Scientist: A largely helical surface that mixes hydrocarbon with charged side chains poses a chemical problem: how does a binder exclude water without leaving polar groups unpartnered? Our target is an HTH marR-type domain-containing protein from Eubacteriales, and the binder is a nanobody.

Target sequence: MYSSEQLGDLLIAINKELKTKIERELKFYGIGMGQLHILMLFYAHSGETFSQNDIVKLLNIDKGNISRSIMKLQDKEYLEQVPTNSKTYRLSEQGIVLKTEIMSKFNTLHQAMILDIGQNELKQTVLTLSQILKNLEVF

Starting nanobody: EVQLVESGGGLVQPGGSLRLSCAASGGISGLNIMGWFRQAPGKEREFVAAINTKNGDAAYADSVKGRFTISADNSKNTAYLQMNSLKPEDTAVYYCAKPRLLSEPDWGQGTLVTVSS

The two are predicted to dock like this:
């Protein structure tokens, strides 16, 4: 069992395990974390188109990495150029279908992560972690 | 369990201005983005504006560029949409949203903006 002095090590371990599990799920669809960030932007903005510059601005990720991630998403046919404006992108039909599969996989991961944790305990944990994050952001 | 609460909607004449607020409470999201959407009667919800809350960079729908400005105040966990030069076509329920990396976005309940004489 971990003590309060081990909190930092525990958070690092949890983040590592979670990232590994997420990357494994994404690999099945031929994508990684870089592509996930772009997809989640589009999923939150259903039906919208974005230019590469919009994506760079909103995600605050290096332009070269965004360009490569867009190329990967186009190659996998999850993202397509808008026919009337080749500088903007939208989800393809396959990219829209992929949303349901990814969300299902992430829900399964979430259920595994919270197994045997009570609802009140989970709520308190989220509040505590939120405060810890806030403390770090202002340090 | 992030809660998003919009405010500032109302009735305004064409050419007028309104400022919408979206206050976030109850936690964190995986992305540092807040956005505004709108849904007019009989239409699908459409994107209006979004901002990266860490650096202030923003993106806008073409229909609102030059008229609307999105901003954020991280000390209050609040995003604002300043709407100037309002047109009847801007009439809609305005929603704020906070995207997440591993799940569906958090959505507010909406605030009605009516632009008519």

Colleague: Every structure here is computed, and every verdict on binding is a prediction drawn from the modeled interface, not a measurement. Numbering runs sequentially along each chain, without an antibody scheme. Each variant is compared with the parent sequence, the best design so far.

Scientist: What does p.Asn55Arg in CDR2 do together with p.Ser103Pro in CDR3?

Colleague: The pair is predicted to weaken binding greatly. Binder Asn55 hydrogen-bonds to target Asn60, while binder Ser103 grazes target Met40 and Met103. The variant cannot be placed reliably, so its contacts are unknown. Arginine's bulk or proline's backbone constraint could be responsible.

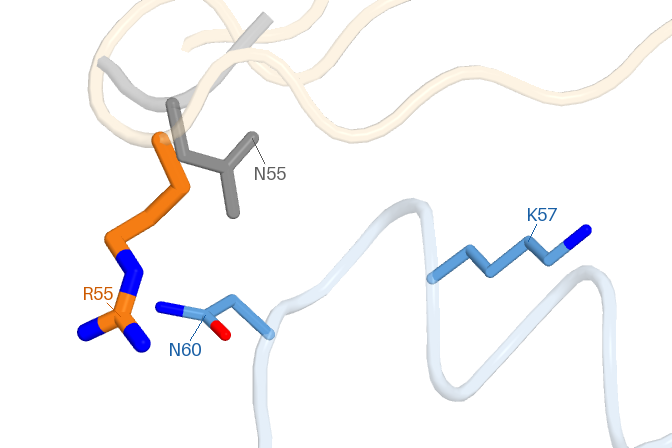
Binder p.Asn55Arg, with the old side chain gray, the new one orange, and target Lys57 and Asn60 blue. In every panel, a dashed line is a polar contact in that particular model; only those that persist from model to model count as bonds in the text.

Scientist: How about p.Asn52Asp in CDR2 with p.Pro105Thr in CDR3?

Colleague: Predicted binding is far weaker, with no dependable docking arrangement. Binder Asn52 rests against target Leu58 and hydrogen-bonds to its backbone, and binder Pro105 meets target Ala44. Aspartate has a similar shape but lacks asparagine's amide donor, while losing proline may loosen CDR3.

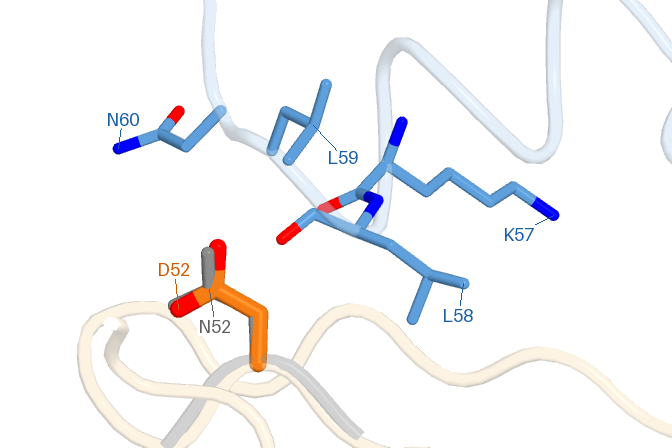
Binder p.Asn52Asp overlaid on the parent's pose, near target Leu58 and Asn60.

Scientist: And p.Asp57Val in CDR2 with p.Leu101Phe in CDR3?

Colleague: They are predicted to weaken binding sharply. Binder Asp57 lies against target Lys57, and binder Leu101 against target Leu36 and His37. The new geometry is uncertain, but valine removes a complementary charge, and a rigid phenyl ring may not fit where leucine does.

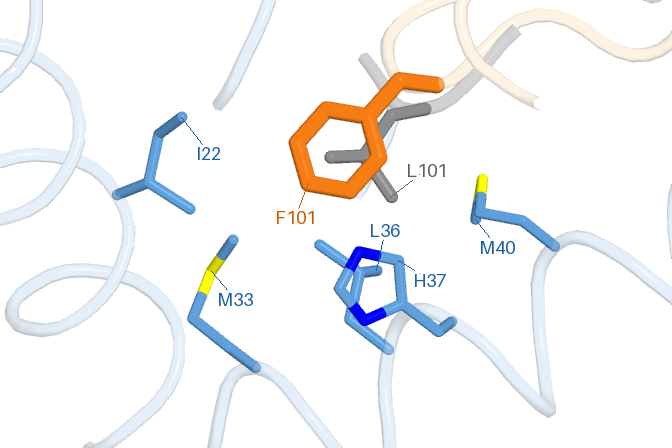
Binder p.Leu101Phe among target Met33, Leu36, His37 and Met40.

Scientist: What follows from p.Ile33Trp in CDR1 and p.Glu104Val in CDR3?

Colleague: A large predicted loss of binding. Binder Ile33 contacts target Leu58, and binder Glu104 forms a salt bridge with target Lys99. No trustworthy complex emerges for the variant. Tryptophan may crowd its neighbors, and valine cannot keep the bridge, but their effects are not separated.

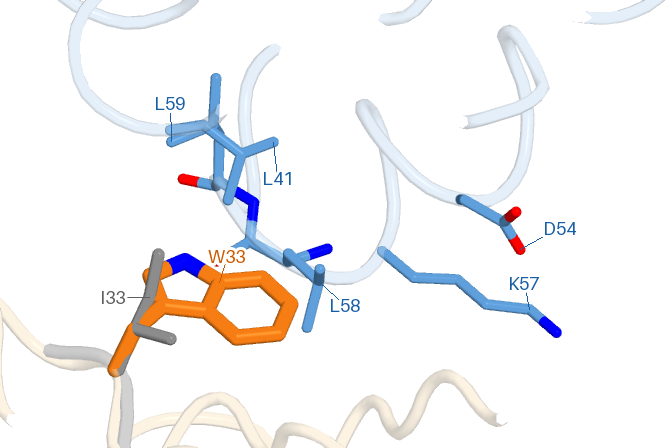
Binder p.Ile33Trp superimposed on the parent's pose, near target Leu41 and Leu58.

Scientist: Suppose CDR3 takes p.Leu101Met and p.Leu102Tyr?

Colleague: That is predicted to weaken binding. Binder Met101 keeps leucine's contacts with target Leu36 and His37. Binder Tyr102 keeps those with target Ile22 and Phe106 and adds Leu36. The contacts alone don't explain the decline, though methionine's flexibility or a hydroxyl in nonpolar surroundings might.

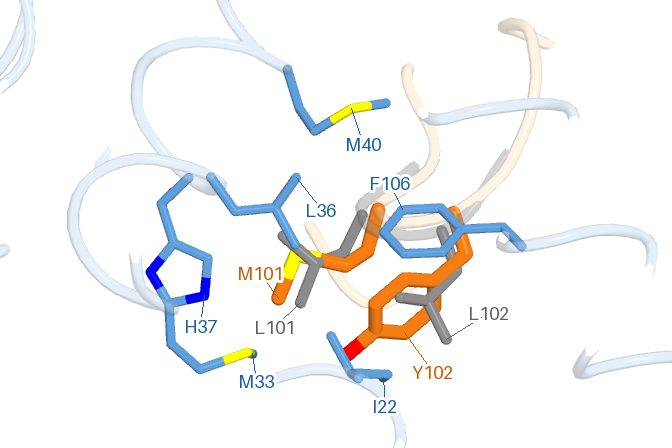
Binder p.Leu101Met and p.Leu102Tyr with target Ile22, Leu36, His37 and Phe106.

Scientist: Further along that loop, what about p.Ser103Arg with p.Pro105Tyr?

Colleague: Binding is predicted to weaken severely, and the nanobody's position becomes unclear. In the parent sequence, the serine only brushes target Met40 and Met103, and the proline sits against target Ala44. There may be too little room for much larger side chains.

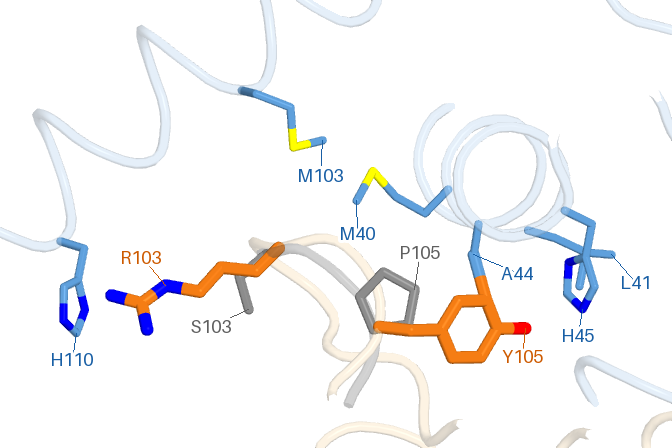
Binder p.Ser103Arg and p.Pro105Tyr near target Met40, Ala44 and Met103.

Scientist: How do p.Ala50His and p.Ala58Asp fare in CDR2?

Colleague: They are predicted to weaken binding substantially. Binder Ala50 touches target Leu58, and binder Ala58 skims target Lys57. Without a credible model of the new contacts, I can only suggest that these polar replacements are costly to strip of water.

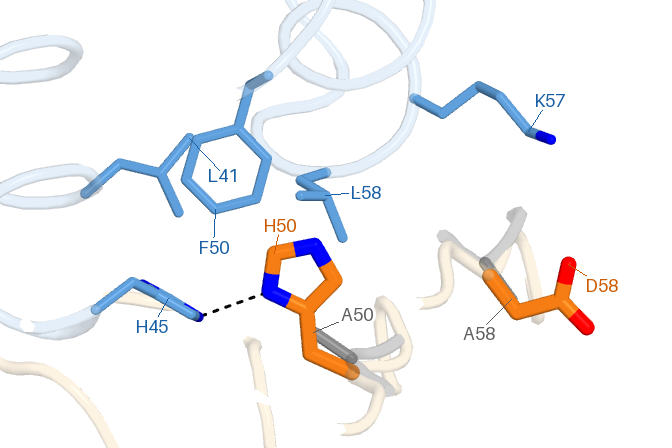
Binder p.Ala50His and p.Ala58Asp beside target Phe50, Lys57 and Leu58.

Scientist: What about p.Arg100Gly with p.Glu104Leu, both in CDR3?

Colleague: Predicted binding is about unchanged, so the starting design remains the parent sequence. Binder position 100 hardly reaches target Met40 either way. Binder Leu104 trades the salt bridge for packing against target Tyr43, Lys99 and Met103, while binder Leu102 gains target Leu18. The bridge therefore looks replaceable.

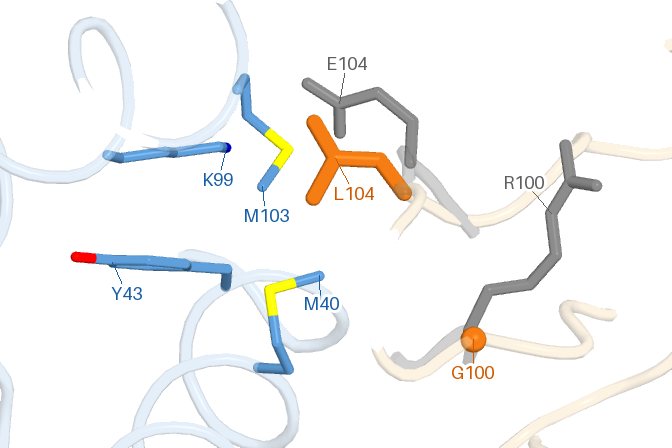
Binder p.Arg100Gly and p.Glu104Leu with target Met40, Tyr43, Lys99 and Met103.

Scientist: In the same loop, what comes of p.Leu101Asp with p.Ser103Thr?

Colleague: Together they are predicted to weaken binding greatly, leaving no reliable placement. Binder Leu101 offers hydrocarbon to target Leu36 and His37, and burying a carboxylate there would probably be expensive. Threonine also adds a branch where binder Ser103 lightly touches target Met40 and Met103, so aspartate may not be the only cause.

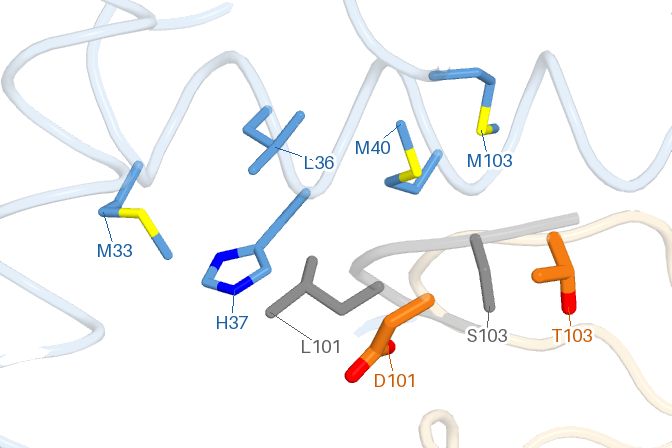
Binder p.Leu101Asp and p.Ser103Thr near target Leu36, His37, Met40 and Met103.

Scientist: And p.Ala50Leu in CDR2 with p.Glu104Gly in CDR3?

Colleague: This variant is predicted to strengthen binding and becomes the parent sequence. Binder Leu50 keeps target Leu58 and also reaches target Phe50, plausibly filling nonpolar space. Binder Gly104 gives up the salt bridge and just grazes target Met103.

In the framework, binder Phe37 gains target Tyr43, Ser46 and Glu48, while both it and binder Phe47 lose target His45. Binder Asn55 also loses its hydrogen bond, which suggests that bond is dispensable. Neither mutation can be credited alone.

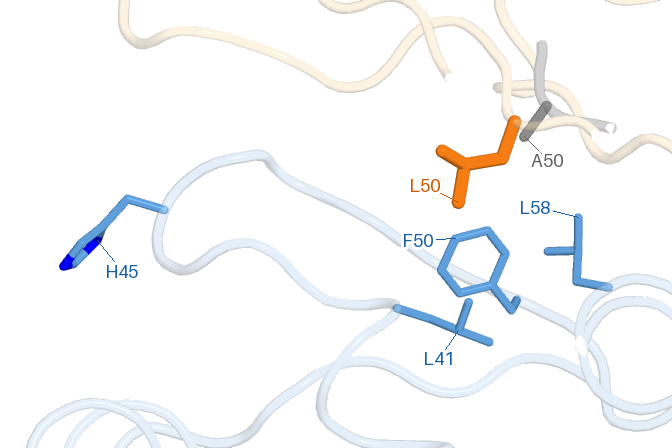
Binder p.Ala50Leu with target Leu41, His45, Phe50 and Leu58.

Scientist: What happens with p.Ile28Thr in CDR1 and p.Arg100Tyr in CDR3?

Colleague: Binding is predicted to strengthen, and both mutations join the parent sequence. Binder Ile28 brushes target Ser130 and Leu133, whereas Thr28 brushes only Leu133. Binder Tyr100, like the arginine it replaces, scarcely meets target Met40. These sparse contacts don't explain the gain, although a small polar residue may suit a partly exposed position better than isoleucine.

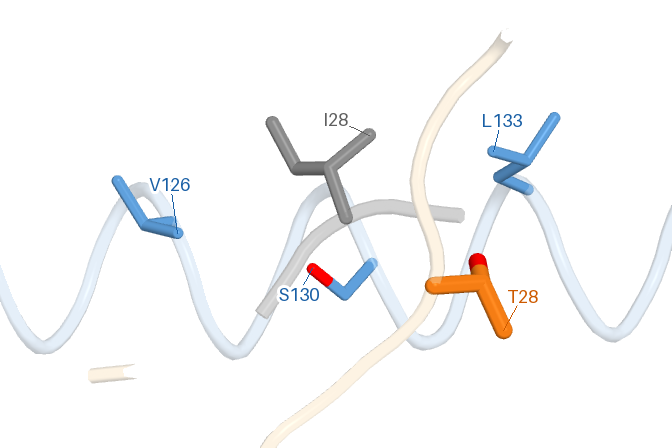
Binder p.Ile28Thr near target Val126, Ser130 and Leu133.

Scientist: How does the pairing of p.Leu101Arg and p.Gly104Ser in CDR3 compare?

Colleague: It is predicted to weaken binding severely, and the variant's contacts cannot be assigned. Arginine brings a long, charged side chain to the spot where binder Leu101 nestles against target Leu36 and His37, so positive charge may suit it no better than negative. Binder Gly104 only skims target Met103, but serine could restrict the shapes open to the loop.

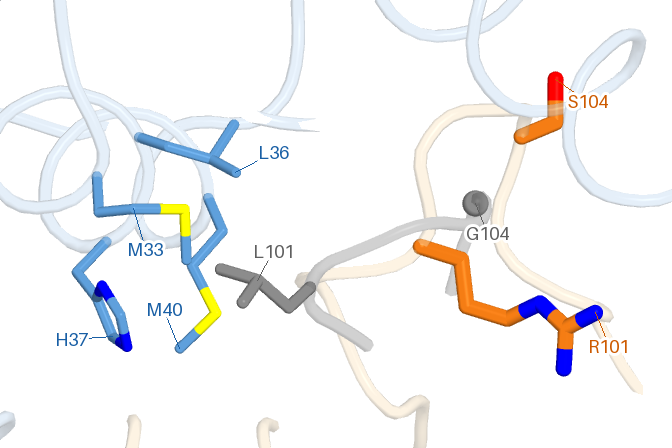
Binder p.Leu101Arg and p.Gly104Ser overlaid on the parent's pose, with target Met33, Leu36, His37 and Met40.

Scientist: Back in CDR2, what do p.Asn52Ile and p.Asp57Glu do?

Colleague: Predicted binding is much weaker, with no convincing complex. Isoleucine could still touch target Leu58, but its side chain cannot hydrogen-bond to that backbone in place of binder Asn52. Glutamate preserves the charge of binder Asp57 beside target Lys57 and adds length. I suspect the less conservative change, though the pair doesn't isolate it.

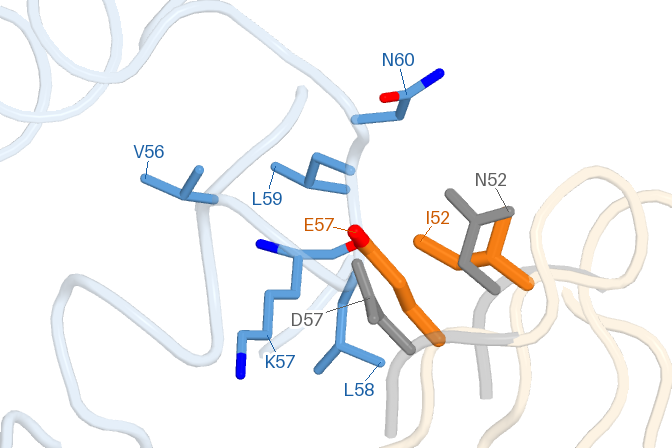
Binder p.Asn52Ile and p.Asp57Glu beside target Lys57, Leu58 and Asn60.

Scientist: And p.Ser29Gln in CDR1 with p.Asn52Phe in CDR2?

Colleague: These are predicted to weaken binding sharply, and the bound arrangement is unresolved. Binder Ser29 has no consistent target partner to lose. Phenylalanine at binder position 52 puts a bulky ring with no polar group where asparagine meets the backbone of target Leu58, making it the likelier cause.

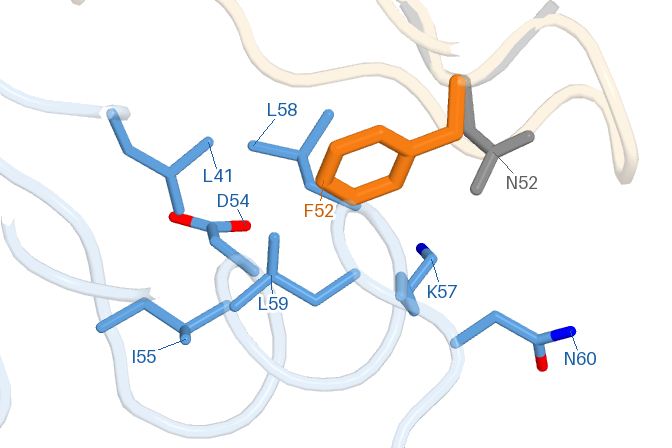
Binder p.Asn52Phe superimposed on the parent's pose, near target Lys57, Leu58, Leu59 and Asn60.

Scientist: What is the effect of p.Gly30Val in CDR1 with p.Pro99Leu in CDR3?

Colleague: They are predicted to strengthen binding, and this variant becomes the parent sequence. Binder Pro99, which by this stage lies against target Tyr43, gives way to a leucine against target Ala44. Binder position 30 makes no lasting contact as glycine or valine, but its neighbor Leu31 gains target His37, while binder Phe37 loses target Tyr43. Replacing glycine and proline alters backbone freedom, so the benefit may come from how the loops settle.

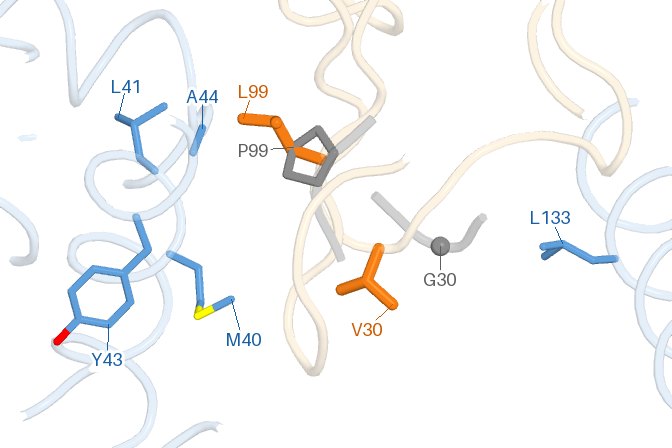
Binder p.Pro99Leu and p.Gly30Val with target Met40, Tyr43, Ala44 and Leu133.

Scientist: What if CDR3 carries p.Leu101Asp and p.Leu102Asp?

Colleague: Binding is predicted to weaken drastically, with no dependable fit to the target. Binder Leu101 covers target Leu36 and His37, and binder Leu102 covers target Ile22 and Phe106. Adjacent carboxylates would probably forfeit that hydrophobic packing and resist leaving water for such a nonpolar surface.

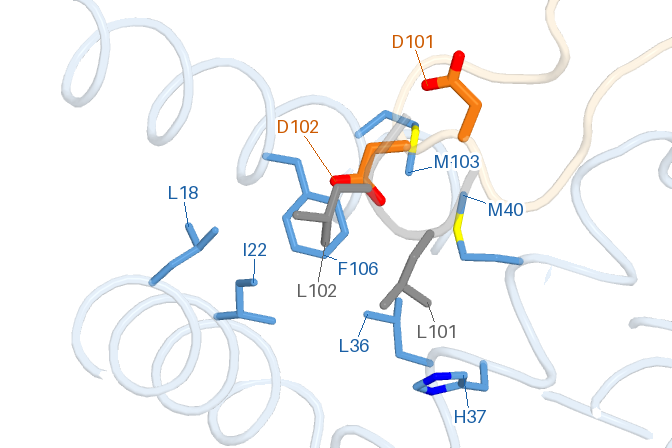
Binder p.Leu101Asp and p.Leu102Asp overlaid on the parent's pose, among target Ile22, Leu36, His37 and Phe106.

Scientist: How about p.Ala59Leu in CDR2 with p.Leu102Val in CDR3?

Colleague: Predicted binding stays roughly level, and neither mutation is carried forward. Binder Leu59 meets the same target residues as alanine, Phe50, Asp54 and Leu58, and binder Val102 retains target Ile22 and Phe106.

Elsewhere, binder Phe37 regains target Tyr43, binder Arg45 hydrogen-bonds to that tyrosine's backbone, and binder Phe47 reaches target Gly47. However, binder Thr28 loses a hydrogen bond that it makes to target Glu137 in the parent sequence, and binder Leu31 loses target His37. The gains and losses may cancel.

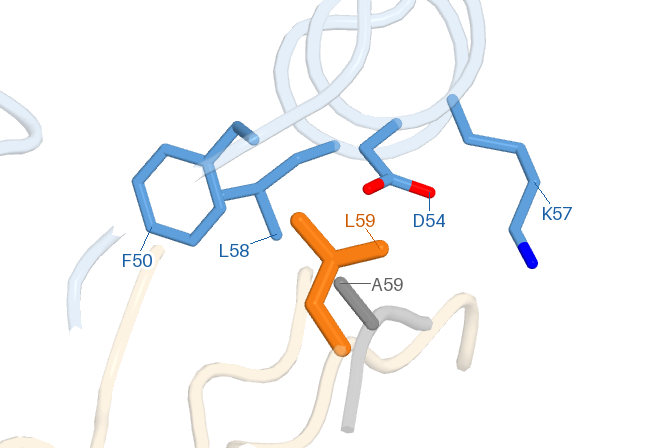
Binder p.Ala59Leu with target Phe50, Asp54, Lys57 and Leu58.

Scientist: What does p.Asn52Phe in CDR2 do alongside p.Ser103Gly in CDR3?

Colleague: The combination is predicted to weaken binding greatly, and its geometry is uncertain. Glycine removes the serine side chain near target Met40 and Met103 and may loosen the loop. Phenylalanine again replaces the asparagine that hydrogen-bonds to the backbone of target Leu58. Every variant lacking binder Asn52 fares poorly, which implicates that bond, although each has a second mutation.

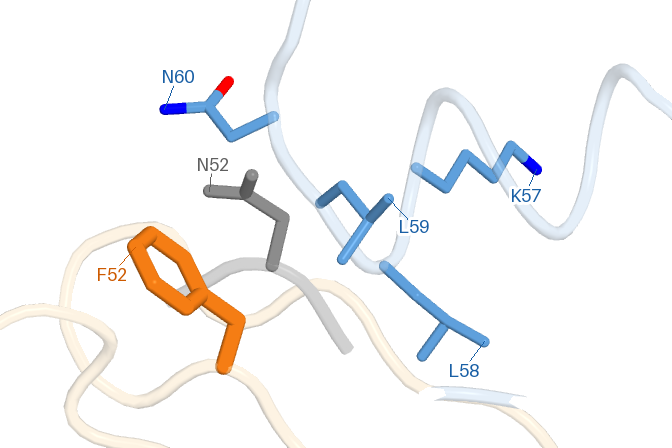
Binder p.Asn52Phe beside target Lys57, Leu58, Leu59 and Asn60.

Scientist: Which design is best overall?

Colleague: The one carrying p.Ile28Thr, p.Gly30Val, p.Ala50Leu, p.Pro99Leu, p.Arg100Tyr and p.Glu104Gly. It is predicted to bind far more strongly than the starting nanobody, and its interface is modeled with confidence.

Final nanobody: EVQLVESGGGLVQPGGSLRLSCAASGGTSVLNIMGWFRQAPGKEREFVALINTKNGDAAYADSVKGRFTISADNSKNTAYLQMNSLKPEDTAVYYCAKLYLLSGPDWGQGTLVTVSS

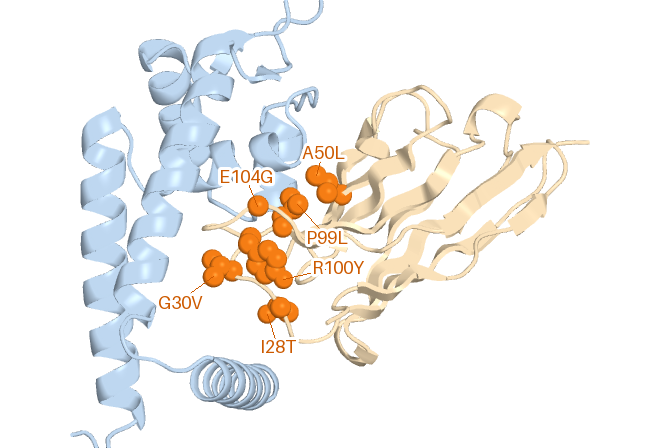
The whole final complex, with the target pale blue, the binder pale orange, and side chains that differ from the start as orange spheres.

Scientist: So what does this target want from a binder?

Colleague: The predictions favor aliphatic side chains on two patches. In CDR3, binder Leu101 fits target Leu36 and His37, and binder Leu102 fits target Ile22 and Phe106, where valine also seems tolerable. Nearby, binder Leu99 and Pro105 meet target Ala44. The other patch centers on target Leu58, surrounded by binder Ile33, Leu50 and Ala59, with the latter two also reaching target Phe50. The binder's framework rings, Phe37 and Phe47, extend the interface around target Glu48.

Among polar contacts, the predictions most consistently favor the small amide of binder Asn52 at the backbone of target Leu58. The final model also has binder Asp57 and the backbone of Ala58 engaging target Lys57, and binder Thr28 hydrogen-bonding to target Glu137. The salt bridge to target Lys99 and the hydrogen bond to target Asn60 appear optional.

Because the mutations come in pairs, advice on any single position is an inference. With that caveat, the predictions favor keeping charge away from binder positions 101 and 102, avoiding large rings there and at 33, and leaving Asn52, Ser103 and Pro105 in place.